An antibody Fv against the RNA-binding protein KhpA

The target, KhpA from Candidatus Hydrogenedentes, possibly one domain of it: MIPAAELVDFVVRRLVHHEDELRLETVEEEDGGVIRLTMNQEDVGRVIGRNGRTIKALRTLVSTAAGGSEKAVRVEVAE

The starting Fv: VH: QVQLQQPGAELVKPGASVKLSCKASGYTANYYYYHWVKQRPGHGLEWIGEILLYDGETNYNEKIQKKATLTADKSSSTAFMQLSSLTSEDSAVYYCARNLFGSGFRVWGAGTTVTVSS VL: DILLTQSPAILSVSPGERVSFSCRASQSISRELHWYQQRTNGSPRLLIKYASSLESGIPSRFSGSGSGTDFTLSINSVESEDIANYYCQQTEDYPLTFGSGTKLEIK

Co-folded model of the target and the binder:
């Protein structure tokens, strides 16, 4: 099982233009984890995608790769 | 800090149209969704729709889609909502707000009070 | 449409008490639920995003929990400035919807 944070890092680095500005932070919350992404504003659209379809697909991929883990892991883009 | 600027009040007659504005102050990225939210006196919040500033993509609450039309001017960072065929049911405060997709609405305007009166 | 049912409609508590606000979704919305405070004559103010993430600048006495269909906003020690209406909101699916709200009153 690939750790969710490593999977997100791998995929997002392929989506962004300014890889050197990409920062990934993991945050533990009471009932799950958050993978928080900070990036160049030019890249935000590439990661979110039209109508959110890219970020939703990433979340699905992360959930599937975790093997149906019961622990919730959420991906968010920092504002 | 970004602020969303809305005019304070609009007085209009029944049957008329009004175009409300929501201007983002300062620099803003183009991939924000701008939302419009209606609140009648003594009532809760009702989502009208959203527009993506970047390309004008819209999503509407179907119950009010025929009433409202959302547009945006990317160069001025301004979102607009036109309300048509106004009735007393349309008297309300109309807020604009914005988010990144799926997030909470972090920034809100002060709202425009629309009064539809003979 | 995803219906958000908030209960109770009115909460009346004394200063310093803990209070909890309930929001129930008509179908699973995962953690795509956000909480807002609206004081009289004010705009809504984001308190909690994604069910449990405290927004920057919001006092730590506010917290949120839940996932799926049942969500809770809590204030661990109510202060007089917390008099307001509180709304939950989902961003899981269109149309985006708000709960009907809970009014917090201080005795």
């Amino acid at each position: 099982m690939i750790p969710a944070a490593e999977l997100v890092d791998f995929v997002v680095r392929r989506l962004v233009h300014h890889e050197d500005e990409l920062r990934l932070e993991t945050v533990e919350e009471e009932d799950g984890g958050v993978i928080r992404l900070t990036m160049n504003q030019e890249d935000v659209g590439r990661v979110i995608g039209r109508n959110g379809r890219t970020i939703k697909a990433l979340r699905t991929l992360v959930s599937t790769a975790a093997g149906g883990s019961e622990k919730a892991v959420r991906v968010e883009v920092a504002e | 800090q970004v602020q969303l600027q809305q005019p304070g009040a609009e007085l209009v007659k029944p049957g008329a149209s009004v175009k409300l504005s929501c201007k983002a102050s300062g620099y803003t990225a183009n991939y924000y969704y701008y939302h419009w939210v209606k609140q009648r006196p003594g009532h809760g919040l009702e989502w009208i729709g959203e527009i993506l500033l970047y390309d004008g993509e819209t999503n509407y609450n179907e119950k009010i889609q025929k009433k409202a039309t959302l547009t945006a001017d990317k160069s001025s960072s301004t979102a607009f909502m036109q309300l048509s065929s106004l009735t007393s049911e349309d008297s309300a405060v109309y807020y604009c707000a914005r988010n990144l997709f799926g997030s909470g609405f972090r920034v809100w305007g002060a709202g425009t009070t629309v009064t539809v009166s003979s | 449409d995803i219906l958000l049912t908030q209960s109770p409609a009115i909460l009346s508590v004394s200063p310093g008490e803990r209070v909890s606000f309930s929001c129930r979704a008509s179908q699973s919305i995962s953690r795509e639920l956000h909480w807002y405070q609206q004081r009289t004559n004010g705009s809504p103010r984001l308190l909690i995003k994604y069910a449990s993430s405290l927004e920057s600048g919001i006092p730590s006495r506010f917290s949120g929990s839940g996932s799926g269909t049942d969500f809770t906003l809590s204030i661990n020690s109510v202060e007089s400035e917390d008099i307001a209406n509180y709304y939950c909101q989902q961003t899981e699916d269109y149309p985006l919807t708000f709960g009907s709200g809970t009014k917090l009153e201080i005795k």

Heavy and light chain residues carry the prefixes H: and L: and are numbered sequentially along each chain; target residues have no prefix. Every structure here was computed, and every gain or loss in binding was a prediction rather than a measurement.

The site combined a helical surface with charged loops. H:Y31 lay on V44, G45 and I48 and hydrogen-bonded to the G49 backbone, while H:F101 packed among I48, N51, G52, I55 and K56. CDR-H2 met the R50–N51 loop, H:Y32 and H:R106 met the terminal E79, and the light chain gathered around R74. Each variant was made from the template, the best design up to that point.

With L:R31A and L:E32L, the Fv was predicted to bind far more weakly. L:R31 had formed a salt bridge with D31, though close to the like charge of R74, and L:E32 had no steady contact. Stripping both charges may have suited this polar face poorly, but there was no reliable pose to inspect.

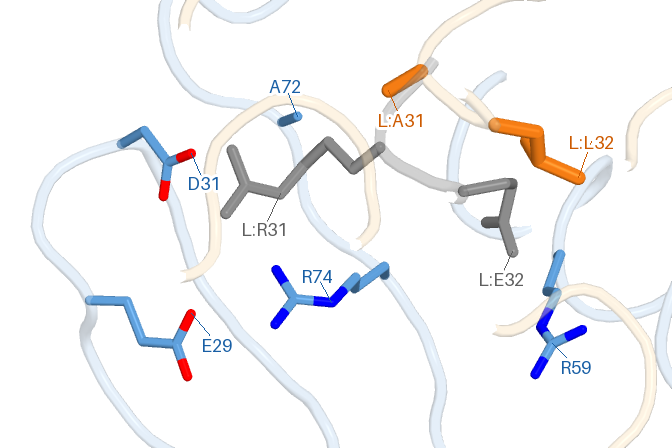
L:R31A and L:E32L near D31, R59 and R74, with old side chains gray, new ones orange and target residues blue. Throughout, dashed lines are the polar contacts of just the one model drawn; some don't hold up in repeat predictions, and the text doesn't count them.

The combination H:L52H, H:Y54S, H:R106K and L:S53T was also predicted to bind much more weakly, and its placement was uncertain. The CDR-H2 residues had made no steady contact, but H:R106 had paired with E79, and L:S53 had hydrogen-bonded to E29 and R74. Lysine and threonine keep the charge and the hydroxyl, so lost chemistry offered no obvious explanation.

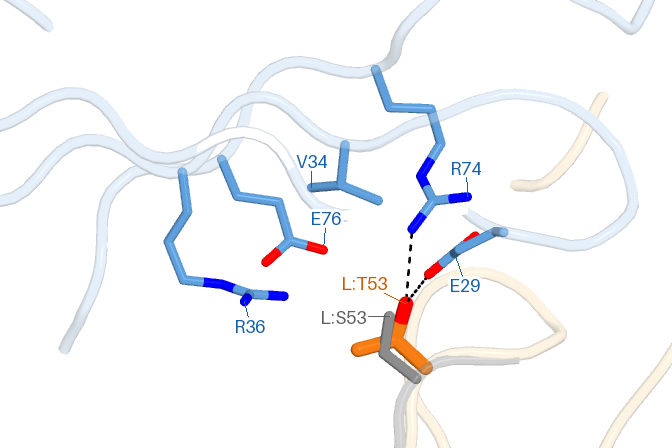
L:S53T with E29, R74 and E76.

H:E57T with H:F101Y gave a variant predicted to bind more weakly. Threonine could not replace the glutamate's salt bridge to R50, and tyrosine added a hydroxyl to a ring packed against I48 and I55. Either might have mattered; the complex was too uncertain to say.

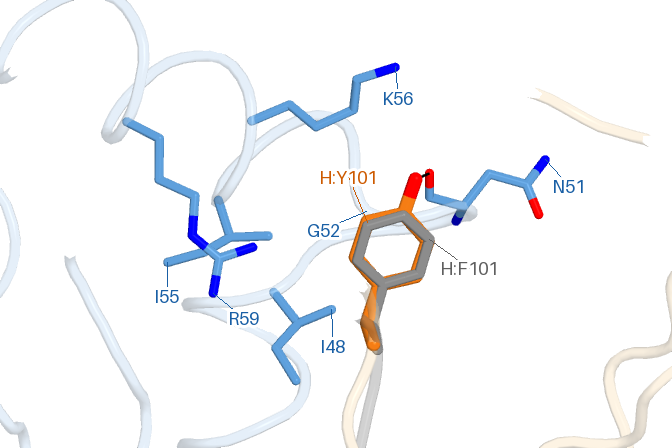
H:F101Y among I48, N51, G52, I55 and K56.

H:F101L and H:R106W together were predicted to bind far more weakly, again without a dependable pose. Leucine stayed hydrophobic but changed the shape offered to I48 and I55. Tryptophan removed the charge facing E79, a plausible cost.

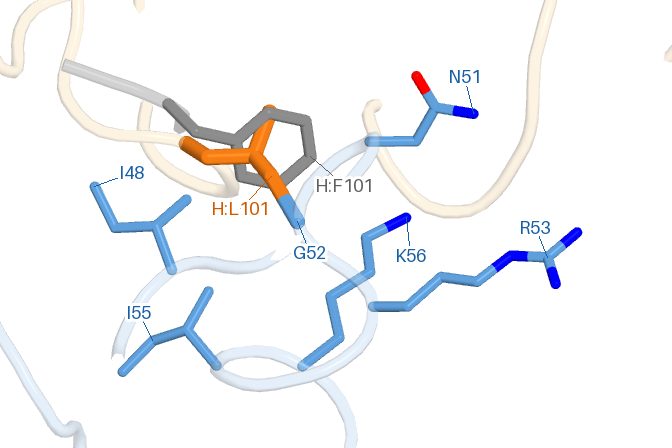
H:F101L with I48, G52, I55 and K56.

For H:Y32W and L:Y50S, predicted binding was much weaker. The tyrosines had packed on E79 and R74 respectively, and aromatic rings can lie well along such long side chains. Enlarging one and removing the other may have spoiled that fit, though no trustworthy structure emerged.

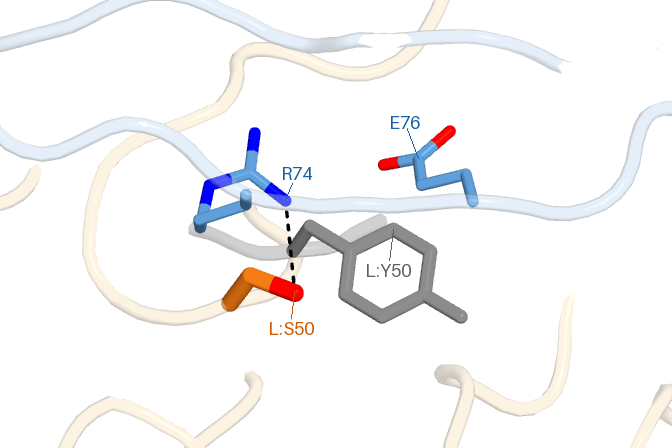
L:Y50S beside R74 and E76.

A variant carrying H:Y31R, H:D55R, H:F101I and L:Y50F was predicted to bind far more weakly and could not be placed with confidence. It altered the rings on I48 and R74, offered a charge to the nonpolar V44–I48 patch, and put an arginine where aspartate had grazed R50. Both arginines looked chemically ill matched, but neither was tested alone.

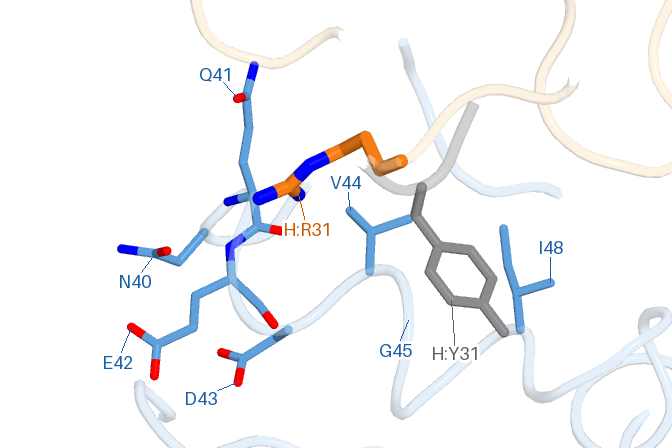
H:Y31R near V44, G45 and I48, with the variant laid onto the template's pose.

H:E57D and L:K49N left predicted binding about the same. The shorter aspartate lost the R50 salt bridge and only brushed N51, the framework asparagine gave up a marginal contact with E76, and H:Y31 slipped off I48. The salt bridge was apparently dispensable here. The template stayed.

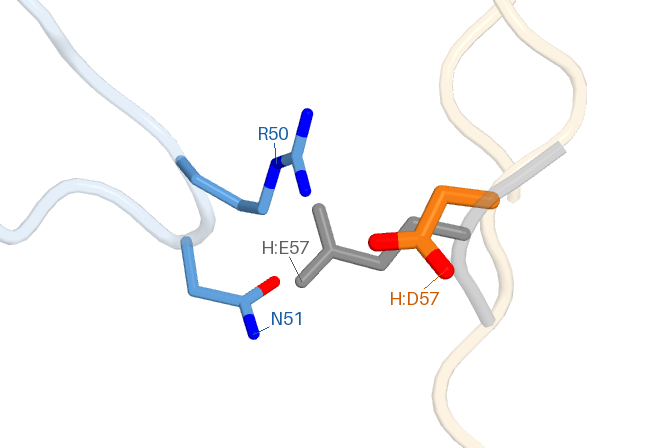
H:E57D beside R50 and N51.

The pair H:Y33T and L:R31Y was likewise predicted to bind about as tightly as the template. H:Y33 had only skimmed G49, N51 and G52, and threonine made no steady contact. L:Y31 traded the D31 salt bridge for packing on R74 and a hydrogen bond to the V75 backbone. CDR-L2 gained hydrogen bonds to R59, R74 and E76, while H:Y31, H:L100 and L:Y50 lost packing on I48, V77 and R74 respectively. Gains and losses seemed to cancel, and neither change was kept.

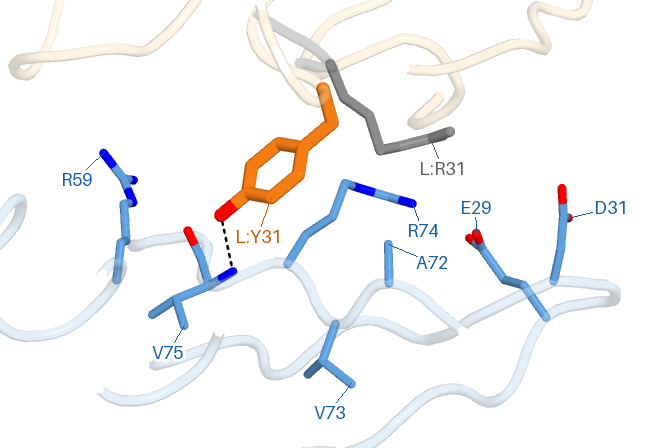
L:R31Y with D31, R74 and V75.

With H:Y31W, L:R31Q, L:Y50R and L:Y94E, the Fv was predicted to bind much more weakly. Tryptophan lacks the hydroxyl that probably reached G49, and arginine replaced a ring on R74 with a like charge. The D31 salt bridge also became impossible, and an acid arrived where L:Y94 had grazed N51. Without a settled pose, these remained only suspects.

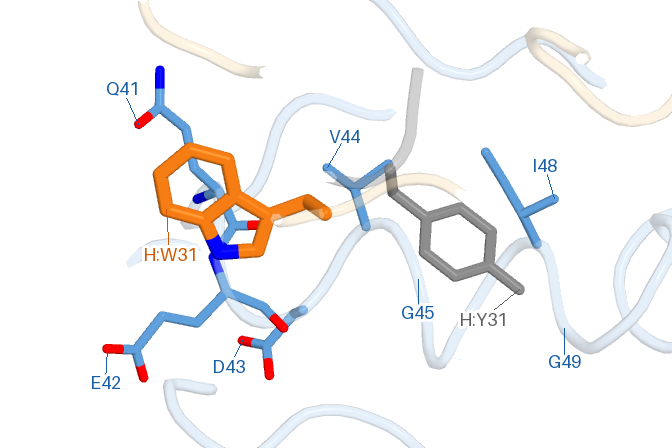
H:Y31W by V44, G45, I48 and G49.

H:N59T plus L:S53P was predicted to bind more weakly, with no clear docking. The asparagine had hydrogen-bonded to N51, and the serine to E29 and R74. Threonine has a shorter reach, and proline donates no hydrogen bond and constrains the backbone, so either edge could have suffered.

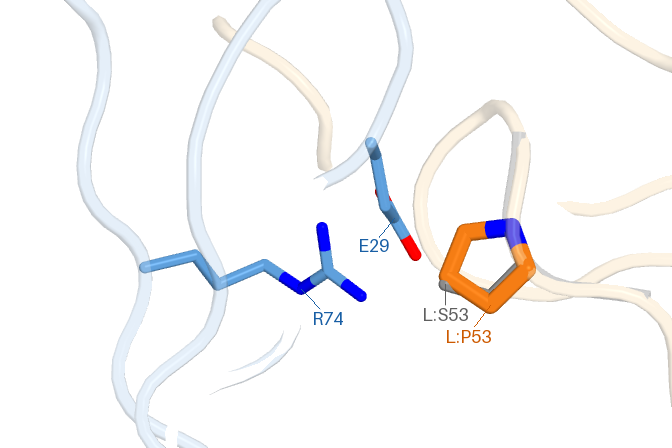
L:S53P near E29 and R74, with the variant laid onto the template's pose.

H:L100M with L:R31Y was predicted to bind more tightly and became the template. Methionine kept the leucine's packing on E79 but not on V77, and H:A29 left Q41. The tyrosine again packed on R74, replacing a like charge with a ring. That probably suited the site, but L:R31Y had been neutral alongside H:Y33T, so the credit could not be divided.

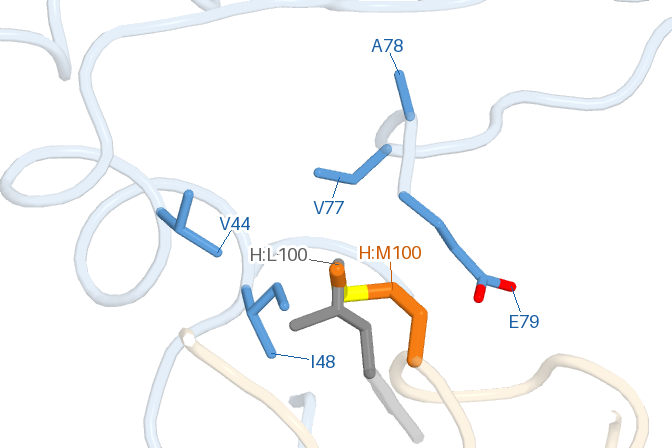
H:L100M with V44, I48, V77 and E79.

On this template, H:Y31E and L:S53R were predicted to bind far more weakly. No reliable pose remained. Glutamate replaced the ring on V44, G45 and I48 with a charge that would be costly to bury, while arginine, although it might have reached E29, brought a positive charge toward R74.

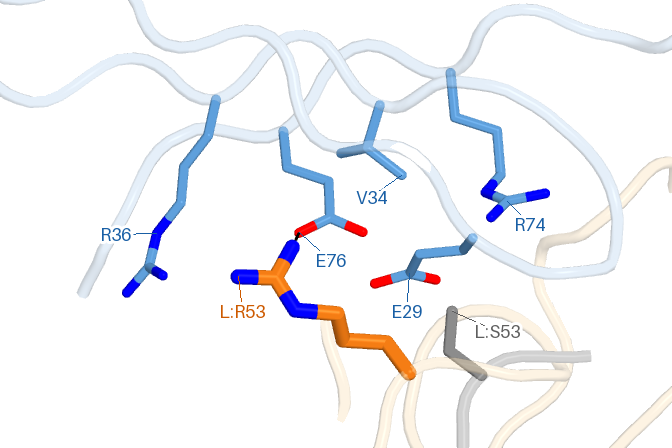
L:S53R with E29, R74 and E76.

Predicted binding was also much weaker for H:Y31W, H:Y32K, H:F101Q and H:R106N, and the pose was unresolved. This set changed both rings on the helical surface and both the packing and the salt bridge at E79, too much at once to identify a cause.

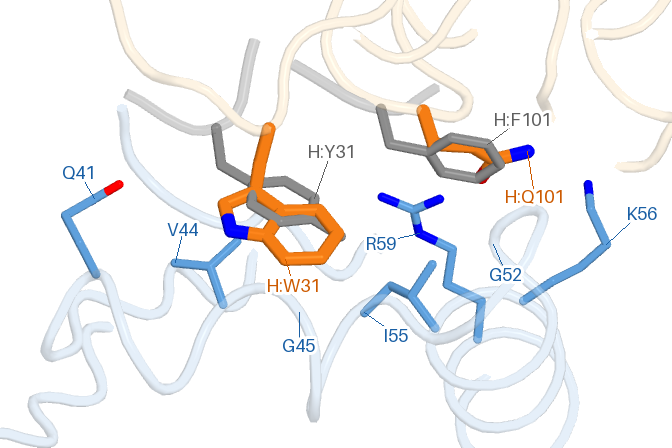
H:F101Q and H:Y31W with V44, G45, I55 and K56.

The variant with H:F101N, L:E32D, L:S53W and L:T91G was predicted to bind far more tightly, and all four changes entered the template. The pose shifted. Where phenylalanine had lain against I48 and I55, H:N101 packed on the strand at E76 and V77, hydrogen-bonded to the V77 backbone and to E79, and bonded to R59 through its own backbone. H:M100 now covered V44 and I48, perhaps taking over the hydrophobic role.

In the light chain, L:E32 had by then been paired with R59, and the shorter aspartate paired with K56 instead. K56 also bonded to the backbone of L:G91, where threonine had made no steady contact. L:W53 exchanged the serine's hydrogen bonds for broad packing on R59, A72 and R74 and a bond to the A72 backbone. Elsewhere H:Y33 gained a bond to the N51 backbone, H:N59 lost its bond to N51, and L:Y31 and L:Y50 came off R74. The gain seemed to belong to the whole rearrangement.

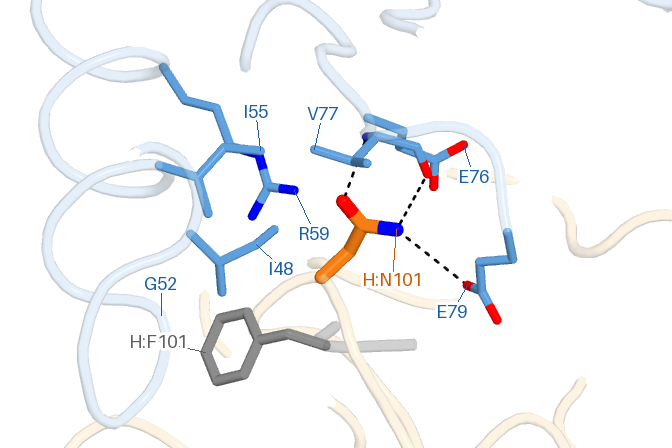
H:F101N with I48, R59, E76, V77 and E79.

H:Y33I and L:Y94D were predicted to bind much more weakly than this new template. Both tyrosines had packed on N51, with H:Y33 also bonding to its backbone; isoleucine made no steady contact and aspartate hardly reached it. H:M100 lost V44, H:N101 its bond to E79, and L:L54 its packing on D31. H:Y33 had been replaceable earlier, but the shifted pose may have relied on it.

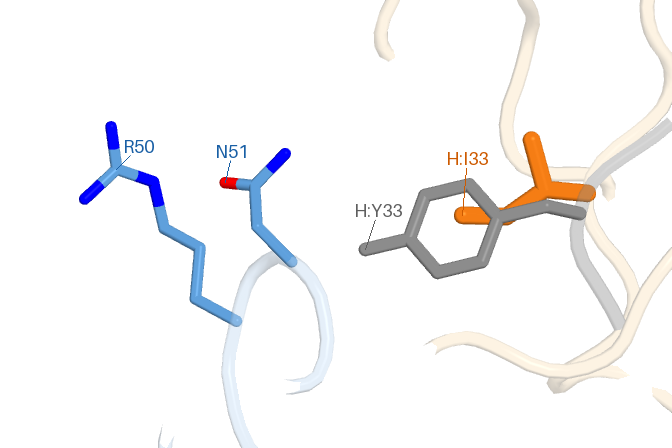
H:Y33I beside R50 and N51.

With H:S103D and L:Y94L, the Fv was predicted to bind more tightly, and both changes were kept. The contacts explained this poorly. Serine had made no steady contact, aspartate sat near the like charge of E76, and leucine merely grazed N51, where tyrosine had packed. A new hydrogen bond from H:E50 to N51 may have helped.

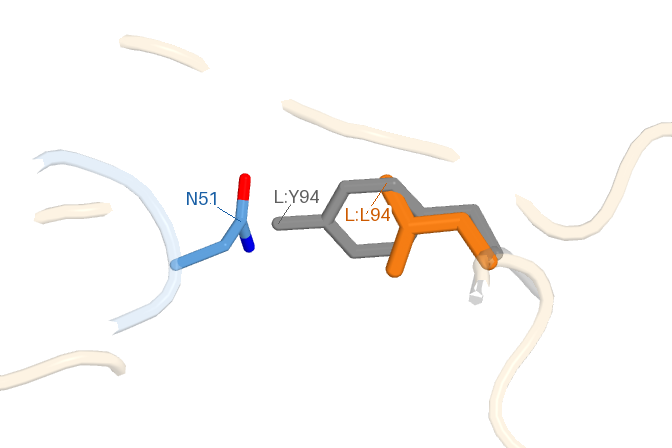
L:Y94L next to N51.

This was the best design, predicted to bind far more tightly than the start, with a confidently modelled interface. It carried H:L100M, H:F101N, H:S103D, L:R31Y, L:E32D, L:S53W, L:T91G and L:Y94L.

Its sequence: VH: QVQLQQPGAELVKPGASVKLSCKASGYTANYYYYHWVKQRPGHGLEWIGEILLYDGETNYNEKIQKKATLTADKSSSTAFMQLSSLTSEDSAVYYCARNMNGDGFRVWGAGTTVTVSS VL: DILLTQSPAILSVSPGERVSFSCRASQSISYDLHWYQQRTNGSPRLLIKYASWLESGIPSRFSGSGSGTDFTLSINSVESEDIANYYCQQGEDLPLTFGSGTKLEIK

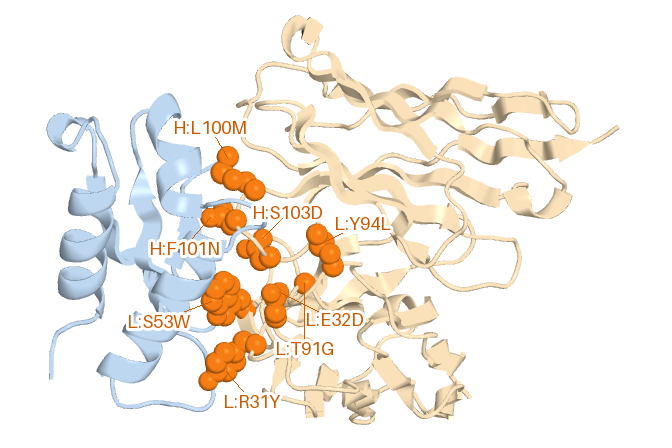
The final complex, with the target pale blue, the binder pale orange and side chains that differ from the start as orange spheres.

The predictions favored covering V44 and I48 with tyrosine at H:31 and methionine at H:100, and meeting the strand at V77 with a small amide at H:101. They favored tyrosine at H:32 and arginine at H:106 against E79, and hydrogen-bonding partners for N51 in H:Y33 and H:E50. Acids at H:55 and H:57 suited R50, although the H:57 bridge had been expendable earlier. In the light chain, the preferred arrangement gave K56 an aspartate at L:32 and the backbone of a glycine at L:91, and spread aromatics at L:31, L:50 and L:53 across R59 and the K71–R74 loop.

Since changes always came in groups, the warnings are tentative. The predictions disfavored charge or tryptophan at H:31, replacing H:R106, new arginines facing R50 or R74, an acid at L:94, and losing H:Y33 once it held N51. Other residues at H:101 and L:53 fared poorly in their combinations, so asparagine and tryptophan there are best kept with their partners, L:D32 and L:G91.